# Editing a minibinder against a bacterial TPM domain-containing protein

The starting design is a 75-residue minibinder that rests its second and third helices against the N-terminal stretch of its target, a bacterial TPM domain-containing protein. All structures and binding effects here are model predictions, so experiments might show something different.

Target: MLRLIKHFFSGKWRIRSLFPEASMLAIRDRIASSEKKHRGEIVFAVEPSLDPREIIAGKTPREKAVEAFSNLRVWDTEENNGVLIYLLLADNDIEILADRGVHRAAGPEFFERICREIEEAYRKGDFLNGTLSGIDSVSQKLEELYPRDGRVDRNELPDRPAVL

Starting design: MSERERRRWRREKLAAIALAERRGDEEAFARIGEELLRAAEEGIVPLEDAIEVGFEVNRAYDRMMRAKEREARAQ

In silico complex, binder last:
């Protein structure tokens, strides 16, 4: 009931309100800058809400994040080192999905901690800096696992946040 | 809330939405949408009224953004 209300009233105008163009550009630039230090790919995606059928079916933010990972082709990197930071805005829920090797190497608590830190910033209304901090944390892990060692690496995925 | 007050509230919100759409005013949509979400969560208005207005907020916003995209492509 409360969830249905939050999802019904959470449209794309809300994304525009919380992530204005300046914030979208800042996020894009932070992702692009981080990728100069590692060979991985970071994608940030924001979905405003689920449709009513998904809510009635009890679809979870994690399930939607899995769909987004597939739809955005985050898996489509040469070294299987893509990481998705997914926001389901109506639920204020952050999910981080990475290719299995990255997820296993980082450990089970690492991404969960980042999600909680981003969500805490969001509860205080700090959407931009919370997102940037999460990107920085993921970037540091990718620098450890996939350091840029002088090889030229293509940017395989878009750096601008995806609005789903 | 009286039936007259409910009708007035709906008309005022729908008029504000129409104005925001005509002007391409994304910030106005944000203000209206946040007010509506709060009103629905707090029960300030009957939920059915909030839903009626909520459908229009989303539709009008989508129309506005599509129109801006069409205009940008024509240039």
């Amino acid at each position: 009931m409360l969830r249905l209300i939050k999802h019904f009233f959470s449209g794309k105008w809300r994304i525009r309100s919380l992530f204005p163009e300046a914030s979208m550009l800042a996020i894009r630039d932070r992702i692009a800058s981080s990728e100069k230090k590692h060979r991985g790919e970071i994608v940030f995606a924001v979905e405003p809400s689920l449709d009513p059928r998904e809510i009635i079916a009890g679809k979870t933010p994690r399930e939607k994040a899995v769909e987004a990972f597939s739809n955005l082709r985050v898996w489509d990197t040469e070294e299987n080192n893509g990481v998705l930071i997914y926001l389901l805005l109506a639920d204020n829920d952050i999910e981080i999905l990475a290719d299995r090797g990255v997820h296993r190497a980082a450990g089970p608590e690492f991404f969960e901690r980042i999600c909680r830190e981003i969500e805490e910033a969001y509860r205080k209304g700090d959407f931009l800096n919370g997102t940037l901090s999460g990107i920085d944390s993921v970037s540091q892990k990718l620098e450890e696992l996939y350091p840029r060692d002088g090889r030229v690496d293509r940017n395989e995925l878009p750096d601008r946040p995806a609005v789903l | 809330m009286s039936e007259r007050e409910r009708r007035r509230w709906r008309r005022e919100k729908l008029a504000a939405i129409a104005l925001a759409e005509r002007r391409g005013d994304e910030e106005a949509f944000a203000r209206i949408g946040e007010e509506l979400l709060r009103a629905a969560e707090e029960g300030i208005v009957p939920l059915e009224d909030a839903i009626e207005v909520g459908f229009e907020v989303n539709r009008a916003y989508d129309r506005m953004m599509r129109a801006k995209e069409r205009e940008a492509r024509a240039q």

The binder's Leu36, Leu37, Ala40 and Ala50 gather around target Phe9, while Ile51 and Phe55 meet target Phe8. Its Glu34, Val57 and Tyr61 lie against target Trp13, to which binder Asn58 makes a hydrogen bond. Tyr61 also reaches target Lys12, and Glu26 forms a salt bridge with target Arg16.

Each mutant is built from and compared with the template, meaning the best design so far. Residues belong to the binder unless marked as the target's.

## Leu47 to Met, Ala50 to Phe, Gly54 to Trp

Problem: If we make these edits to helix 3, do we lose affinity?

Solution: Yes, predicted affinity falls sharply, and the binder has no reliable placement. In the template, Ala50 sits against target Phe9, which Leu47 and Gly54 only graze. Two large new rings may crowd that spot, though no single edit can be blamed.

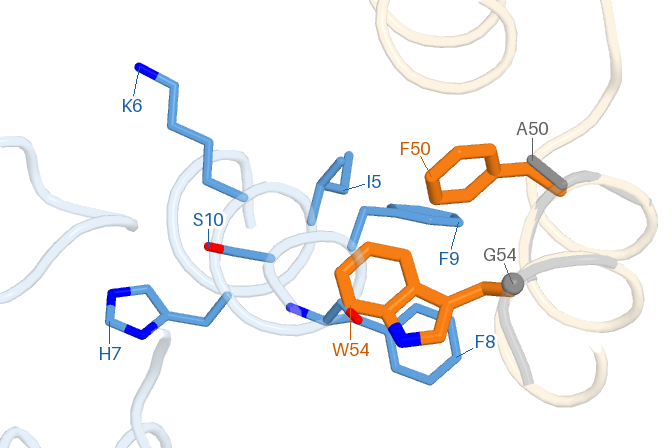
Gly54 to Trp and Ala50 to Phe, overlaid on the template's pose near target Phe8 and Phe9, with old side chains gray, new ones orange and target residues blue. Only one of the repeated predictions is pictured each time, with dashes for its possible hydrogen bonds; the discussion ignores those that don't recur across predictions.

## Phe29 to Tyr, Ala30 to Val, Val57 to Leu

Problem: What affinity change is expected for this mutant?

Solution: A decrease. Val30 presses on target Ser17, which alanine only brushes, and positions 29 and 57 meet target Trp13 much as before. However, Glu26 stops packing against target Arg16, a loss that may outweigh the new contact.

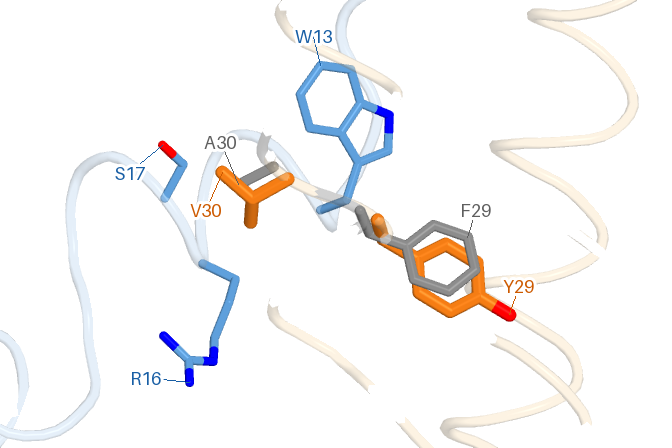
Ala30 to Val and Phe29 to Tyr beside target Trp13, Arg16 and Ser17.

## Glu34 to Asp, Leu47 to Arg, Gly54 to Lys

Problem: After these edits, does the binder hold the target more or less avidly?

Solution: Apparently neither; predicted binding looks unchanged, and the template stays. Asp34 trades packing against target Trp13 for a salt bridge with target Arg14. Lys54 leans on target Phe8 and Phe9, while Arg47 finds no lasting partner. Gains and losses may cancel.

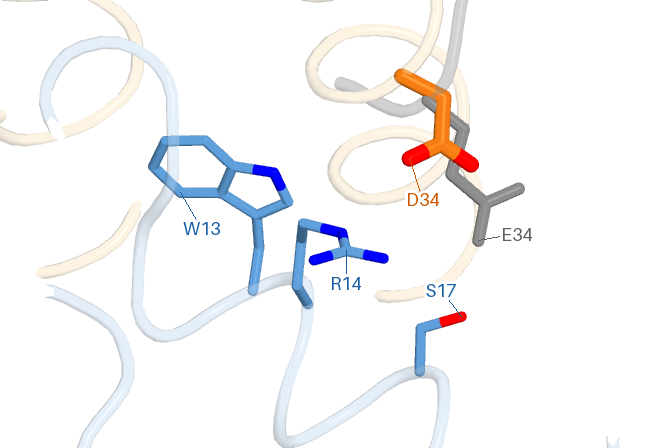
Glu34 to Asp beside target Trp13, Arg14 and Ser17.

## Glu26 to Lys, Ala30 to Gln, Asn58 to Tyr

Problem: What effect do these edits have on affinity?

Solution: Computed affinity decreases greatly, and the model cannot settle on a complex. Lys26 replaces the acidic partner of target Arg16 with a like charge, and Tyr58 removes the amide that bonds to target Trp13. Either could contribute, as could the added bulk of Gln30.

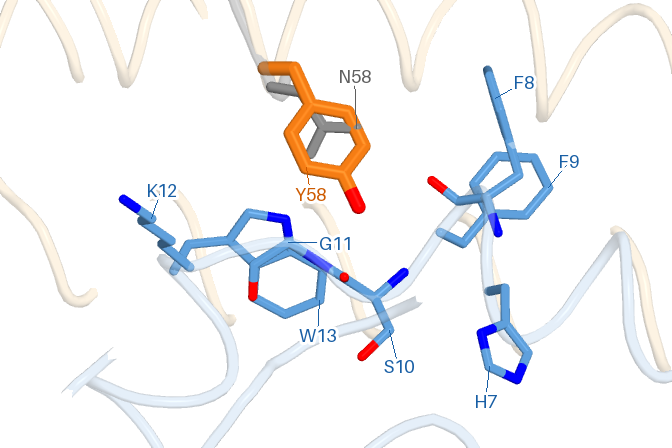
Asn58 to Tyr, overlaid on the template's pose near target Gly11, Lys12 and Trp13.

## Leu36 to Phe, Ala50 to Val, Asn58 to Ile

Problem: Is this mutant predicted to strengthen or weaken binding?

Solution: To weaken it severely, leaving no trustworthy pose. Leu36 and Ala50 already touch target Phe9, so enlarging both may overfill the space around it. The side chain of Ile58 also cannot replace asparagine's hydrogen bond to target Trp13.

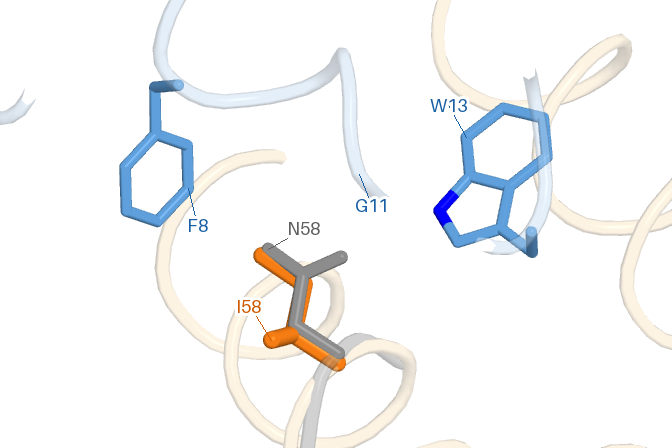
Asn58 to Ile, overlaid on the template's pose near target Phe8, Gly11 and Trp13.

## Leu37 to Ala, Ala40 to Lys, Leu47 to Ser

Problem: How does predicted affinity change with these edits?

Solution: It falls. Lys40 maintains contact with target Phe9, but Ala37 lets go of that ring, and Ser47 loses leucine's light touch on target Ile5 and Phe9. Thinner hydrophobic cover over this greasy patch is a likely cause.

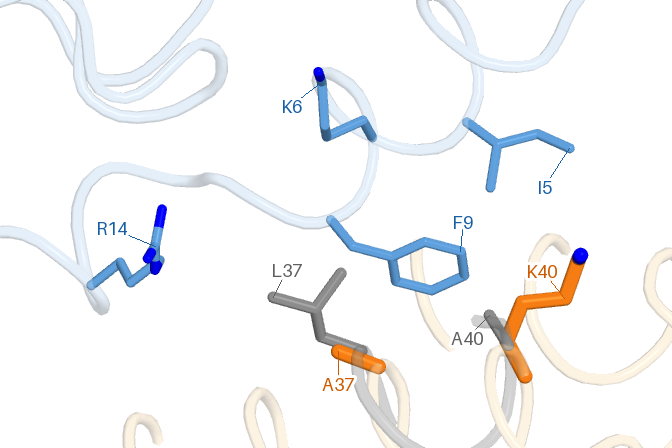
Ala40 to Lys and Leu37 to Ala beside target Ile5, Lys6 and Phe9.

## Ala30 to Arg, Leu37 to Phe

Problem: If we make this pair of edits, do we lose affinity?

Solution: Yes, modelled affinity falls. Phe37 keeps target Phe9 and adds target Ile5 and Lys6, yet Arg30 gains nothing and Glu26 loses its packing against target Arg16. A new positive charge may be unwelcome near the target's arginines.

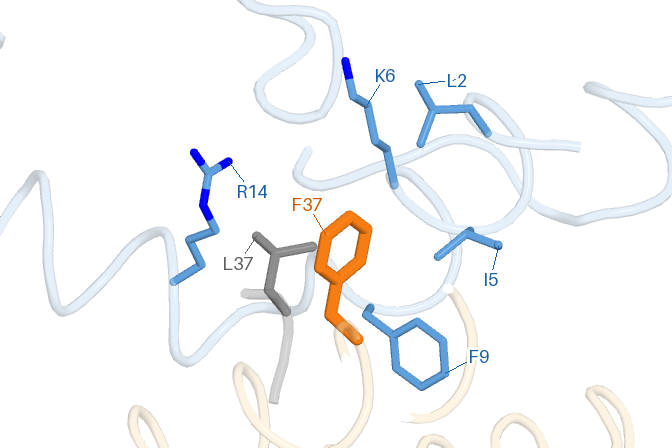
Leu37 to Phe beside target Ile5, Lys6 and Phe9.

## Gly33 to Gln, Leu36 to Arg

Problem: What is the expected affinity change from these helix 2 edits?

Solution: A large decrease, with no dependable structure to inspect. Arg36 puts a charge where leucine meets the nonpolar ring of target Phe9. Gln33 adds a side chain near target Trp13, where there may be little room.

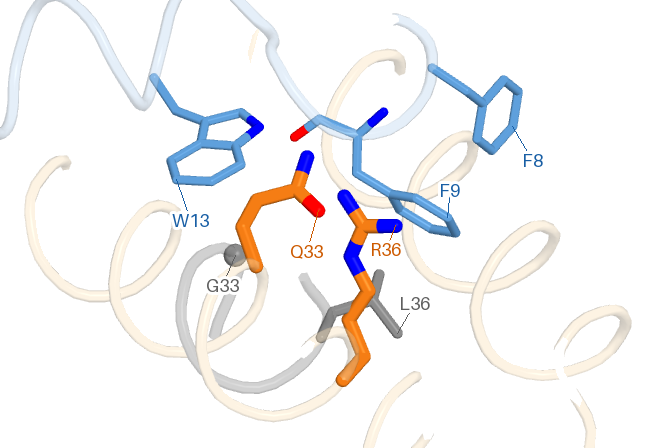
Leu36 to Arg and Gly33 to Gln, overlaid on the template's pose near target Phe8, Phe9 and Trp13.

## Gly54 to Tyr, Phe55 to Leu

Problem: After these neighboring edits, does the binder bind more or less avidly?

Solution: More avidly, the model suggests. Where Gly54 only skims target Phe9, Tyr54 nestles against target Phe8, Phe9 and Trp13. It also makes hydrogen bonds to the backbone of target Gly11 and to target Trp13, which loses its bond to binder Asn58. Leu55 preserves the contact with target Phe8.

Tyrosine plausibly suits this site by offering a ring to the aromatic cluster and a hydroxyl to the adjacent loop, although its effect is not isolated. This mutant becomes the template.

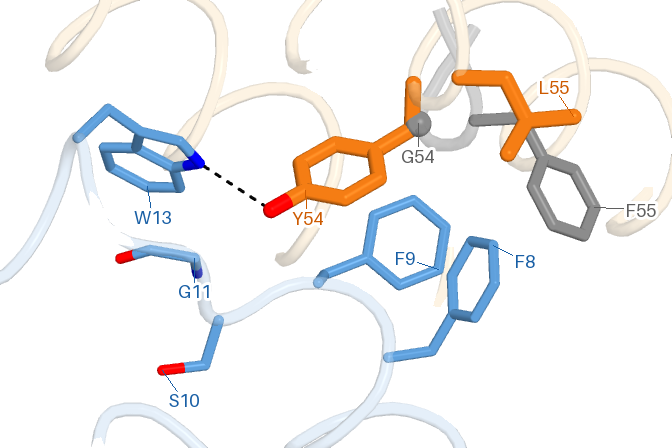
Gly54 to Tyr and Phe55 to Leu beside target Phe8, Phe9, Gly11 and Trp13.

## Glu26 to Trp, Glu34 to Ala, Glu41 to Arg

Problem: What does replacing these glutamates do to affinity?

Solution: Predicted affinity decreases steeply, and the binding mode becomes uncertain. In the current template, Glu26 and Glu34 form salt bridges with target Arg16 and Arg14, while Glu41 touches target Leu2. Removing three acids and adding a base probably spoils the match to this positively charged stretch.

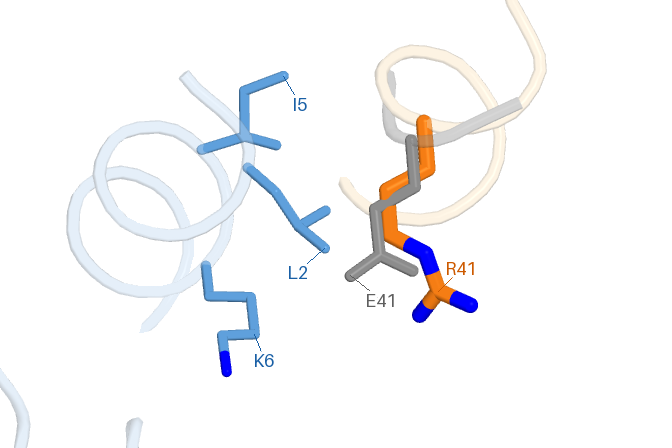
Glu41 to Arg beside target Leu2, Ile5 and Lys6.

## Ile51 to Leu, Leu55 to Tyr, Val57 to Ser

Problem: Are these edits predicted to strengthen or weaken binding?

Solution: To weaken it greatly. Leu51 keeps target Phe8 and adds target Phe9, but Tyr55 loses its hold on target Phe8, and Ser57 gives up a faint contact with target Trp13. More polar side chains may be a poor match for those rings.

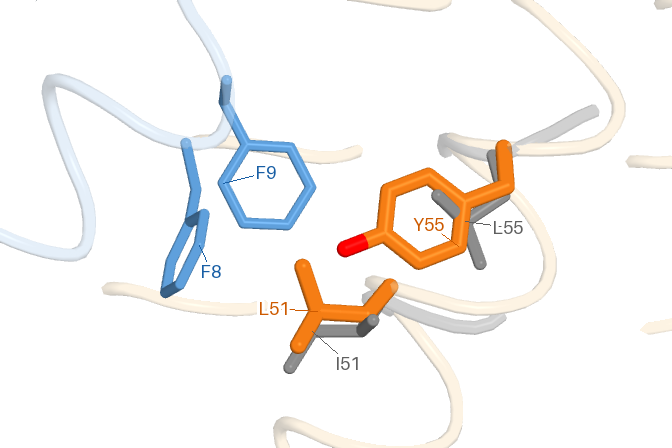
Ile51 to Leu and Leu55 to Tyr beside target Phe8 and Phe9.

## Leu47 to His, Tyr54 to His, Val57 to Gly

Problem: What happens to predicted affinity in this mutant?

Solution: It falls a long way. His54 still meets all three target rings but lacks tyrosine's hydrogen bonds. His47 shifts from target Phe9 to target Ile5, Gly57 stays marginal, and Glu34 loses target Trp13 and Arg14. New contacts from Phe29 and Asn58 to target Trp13, and from Asp62 to target Lys12, apparently cannot compensate.

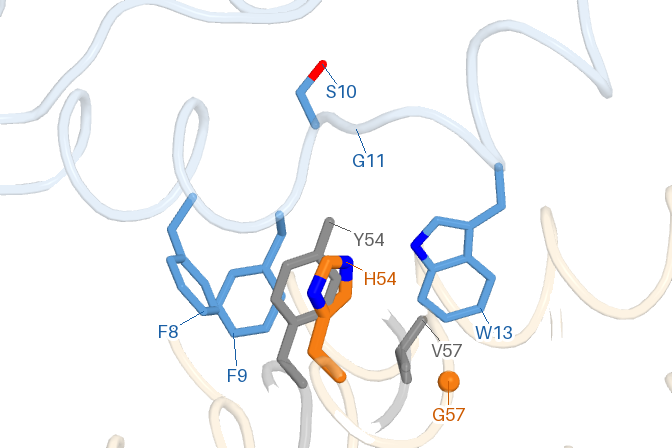
Tyr54 to His and Val57 to Gly beside target Phe8, Phe9, Gly11 and Trp13.

## Ala30 to Gly, Asn58 to Glu, Tyr61 to Phe

Problem: If we make these edits together, do we lose affinity?

Solution: No, we are predicted to gain it. Phe61 retains target Lys12 and Trp13 and now reaches target Arg16, while positions 30 and 58 remain peripheral. Ile51 also closes on target Phe9, and Val57 on target Trp13, suggesting that helix 3 sits more snugly. All three edits enter the template.

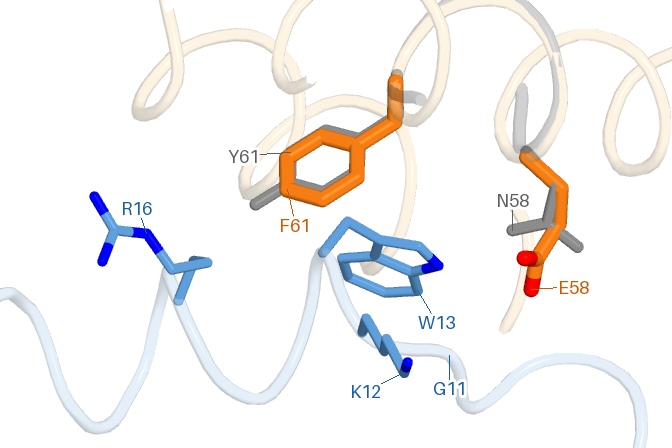
Tyr61 to Phe and Asn58 to Glu beside target Gly11, Lys12, Trp13 and Arg16.

## Leu19 to Glu, Glu41 to Val, Val57 to Phe

Problem: What change in affinity should we expect here?

Solution: A predicted increase. Val41 stays against target Leu2 but gives up the salt bridge that Glu41 now makes with target Lys6. Phe57 offers target Trp13 a broader surface than valine does, and Leu47 picks up target Ile5. Better hydrophobic packing may explain the gain, since Glu19, on helix 1, has no stable target contact. The template takes all three edits.

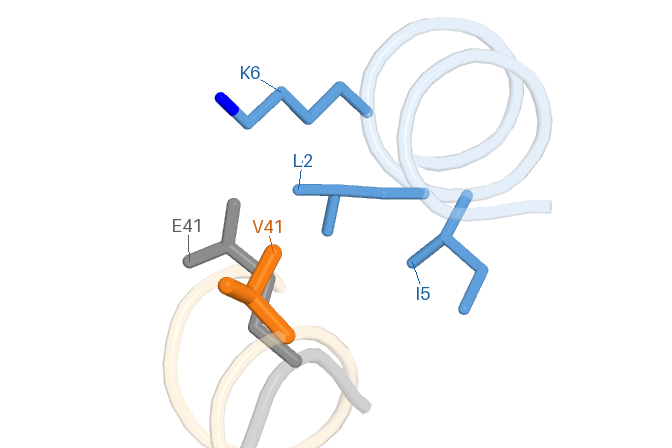
Glu41 to Val beside target Leu2, Ile5 and Lys6.

## Ala40 to Leu, Ala50 to Ser, Phe57 to Ile

Problem: With these edits, is the target bound more or less avidly?

Solution: Far less avidly, by prediction. Each edited position keeps its partner, and Leu40 adds target Ile5. Elsewhere, though, Glu34, Leu37 and Leu47 lose their packing on target Trp13, Phe9 and Ile5, respectively. The larger Leu40 may displace its neighbors, and polar Ser50 may suit target Phe9 poorly.

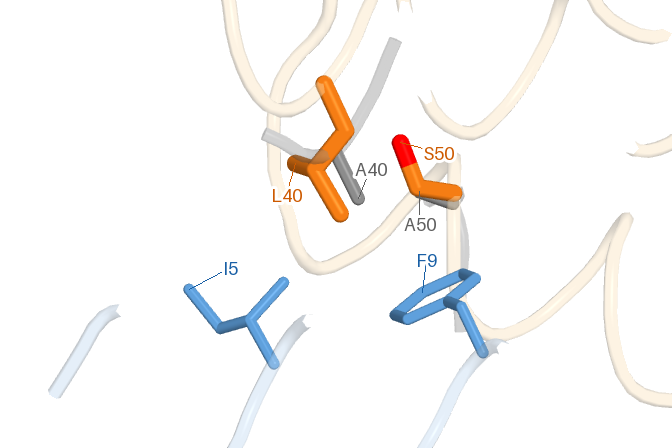
Ala40 to Leu and Ala50 to Ser beside target Ile5 and Phe9.

## Gly30 to Ala, Leu37 to Phe, Ile51 to Leu

Problem: How do these edits affect affinity for the target?

Solution: Computed affinity decreases. Phe37 adds target Lys6 to its contact with target Phe9, while Ala30 and Leu51 touch the same residues as their predecessors. The contacts do not explain the decline.

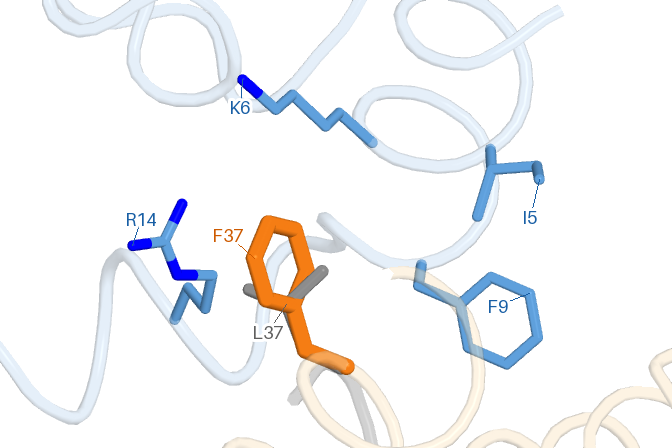
Leu37 to Phe beside target Ile5, Lys6, Phe9 and Arg14.

## Phe29 to Arg, Glu34 to Lys, Phe57 to Leu

Problem: Is this combination predicted to strengthen or weaken binding?

Solution: To weaken it drastically, with no convincing docked arrangement. Lys34 cannot reproduce glutamate's salt bridge to target Arg14 and may repel it. Arg29 adds further positive charge, and both it and Leu57 remove a ring from the vicinity of target Trp13.

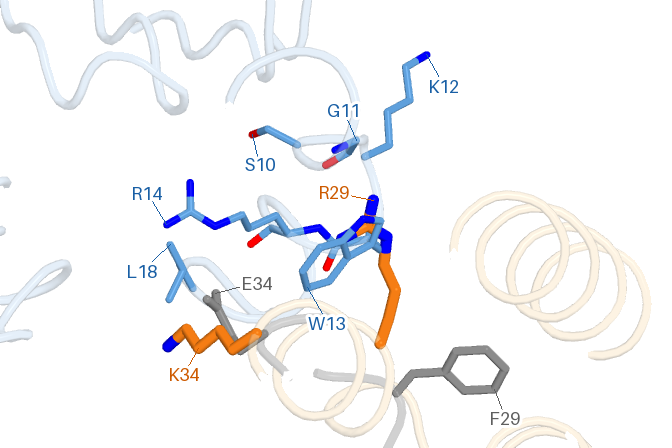
Phe29 to Arg and Glu34 to Lys, overlaid on the template's pose near target Trp13 and Arg14.

## Glu34 to Arg, Ala40 to Ile, Phe57 to Val

Problem: How does predicted affinity respond to these edits?

Solution: It falls heavily, and the binder cannot be placed with confidence. Arg34 reverses the charge facing target Arg14, Ile40 adds bulk beside target Phe9, and Val57 offers target Trp13 less surface. Any of these could contribute.

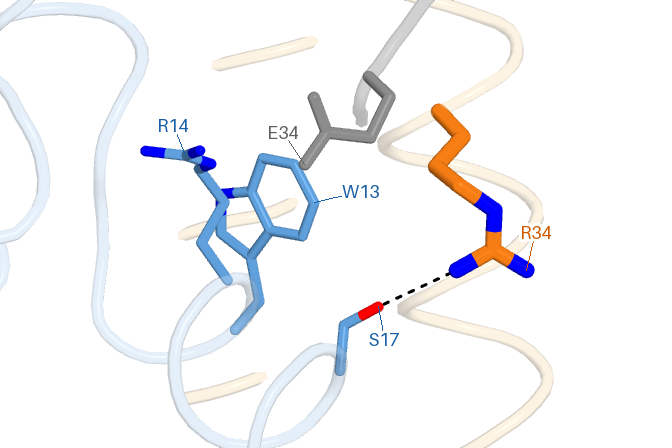
Glu34 to Arg beside target Trp13, Arg14 and Ser17.

## The final design and what the target wants

The best design is the template formed by Leu19 to Glu, Glu41 to Val and Val57 to Phe. It also carries Gly54 to Tyr, Phe55 to Leu, Ala30 to Gly, Asn58 to Glu and Tyr61 to Phe. Its predicted binding is far better than the starting design's, and its interface is modelled with confidence.

Final design: MSERERRRWRREKLAAIAEAERRGDEEAFGRIGEELLRAAVEGIVPLEDAIEVYLEFERAFDRMMRAKEREARAQ

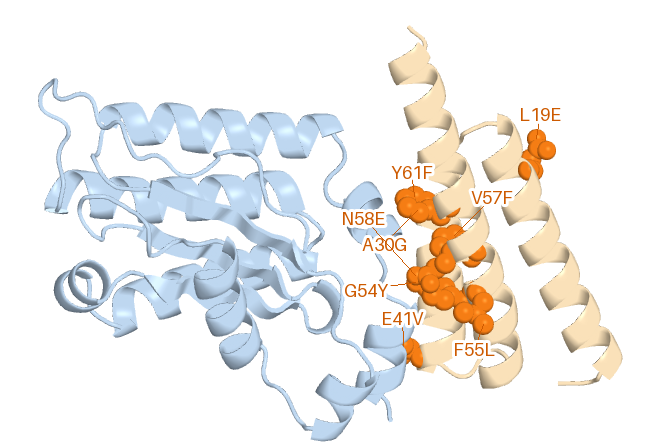
The final complex, with the target pale blue, the binder pale orange and side chains that differ from the start as orange spheres.

The predictions favor a close hydrophobic fit around target Phe8, Phe9 and Trp13. At its center, binder Tyr54 touches all three rings and hydrogen-bonds to target Trp13 and the backbone of target Gly11. Phe57 and Phe61 supply aromatic cover for target Trp13, with Phe61 and Met65 reaching target Arg16. Medium aliphatic side chains at 37, 47, 51 and 55 and small alanines at 40 and 50 surround the target's two phenylalanines, while Val41 meets target Leu2.

Around that core, the predictions favor acids at binder positions 26 and 34, paired with target Arg16 and Arg14. They disfavor mutants that remove or reverse those charges, enlarge positions 30, 40 or 50, put phenylalanine at 37, or make the hydrophobic face more polar at 36, 55 or 57. Because every mutant combines edits, these preferences for individual positions remain inferences.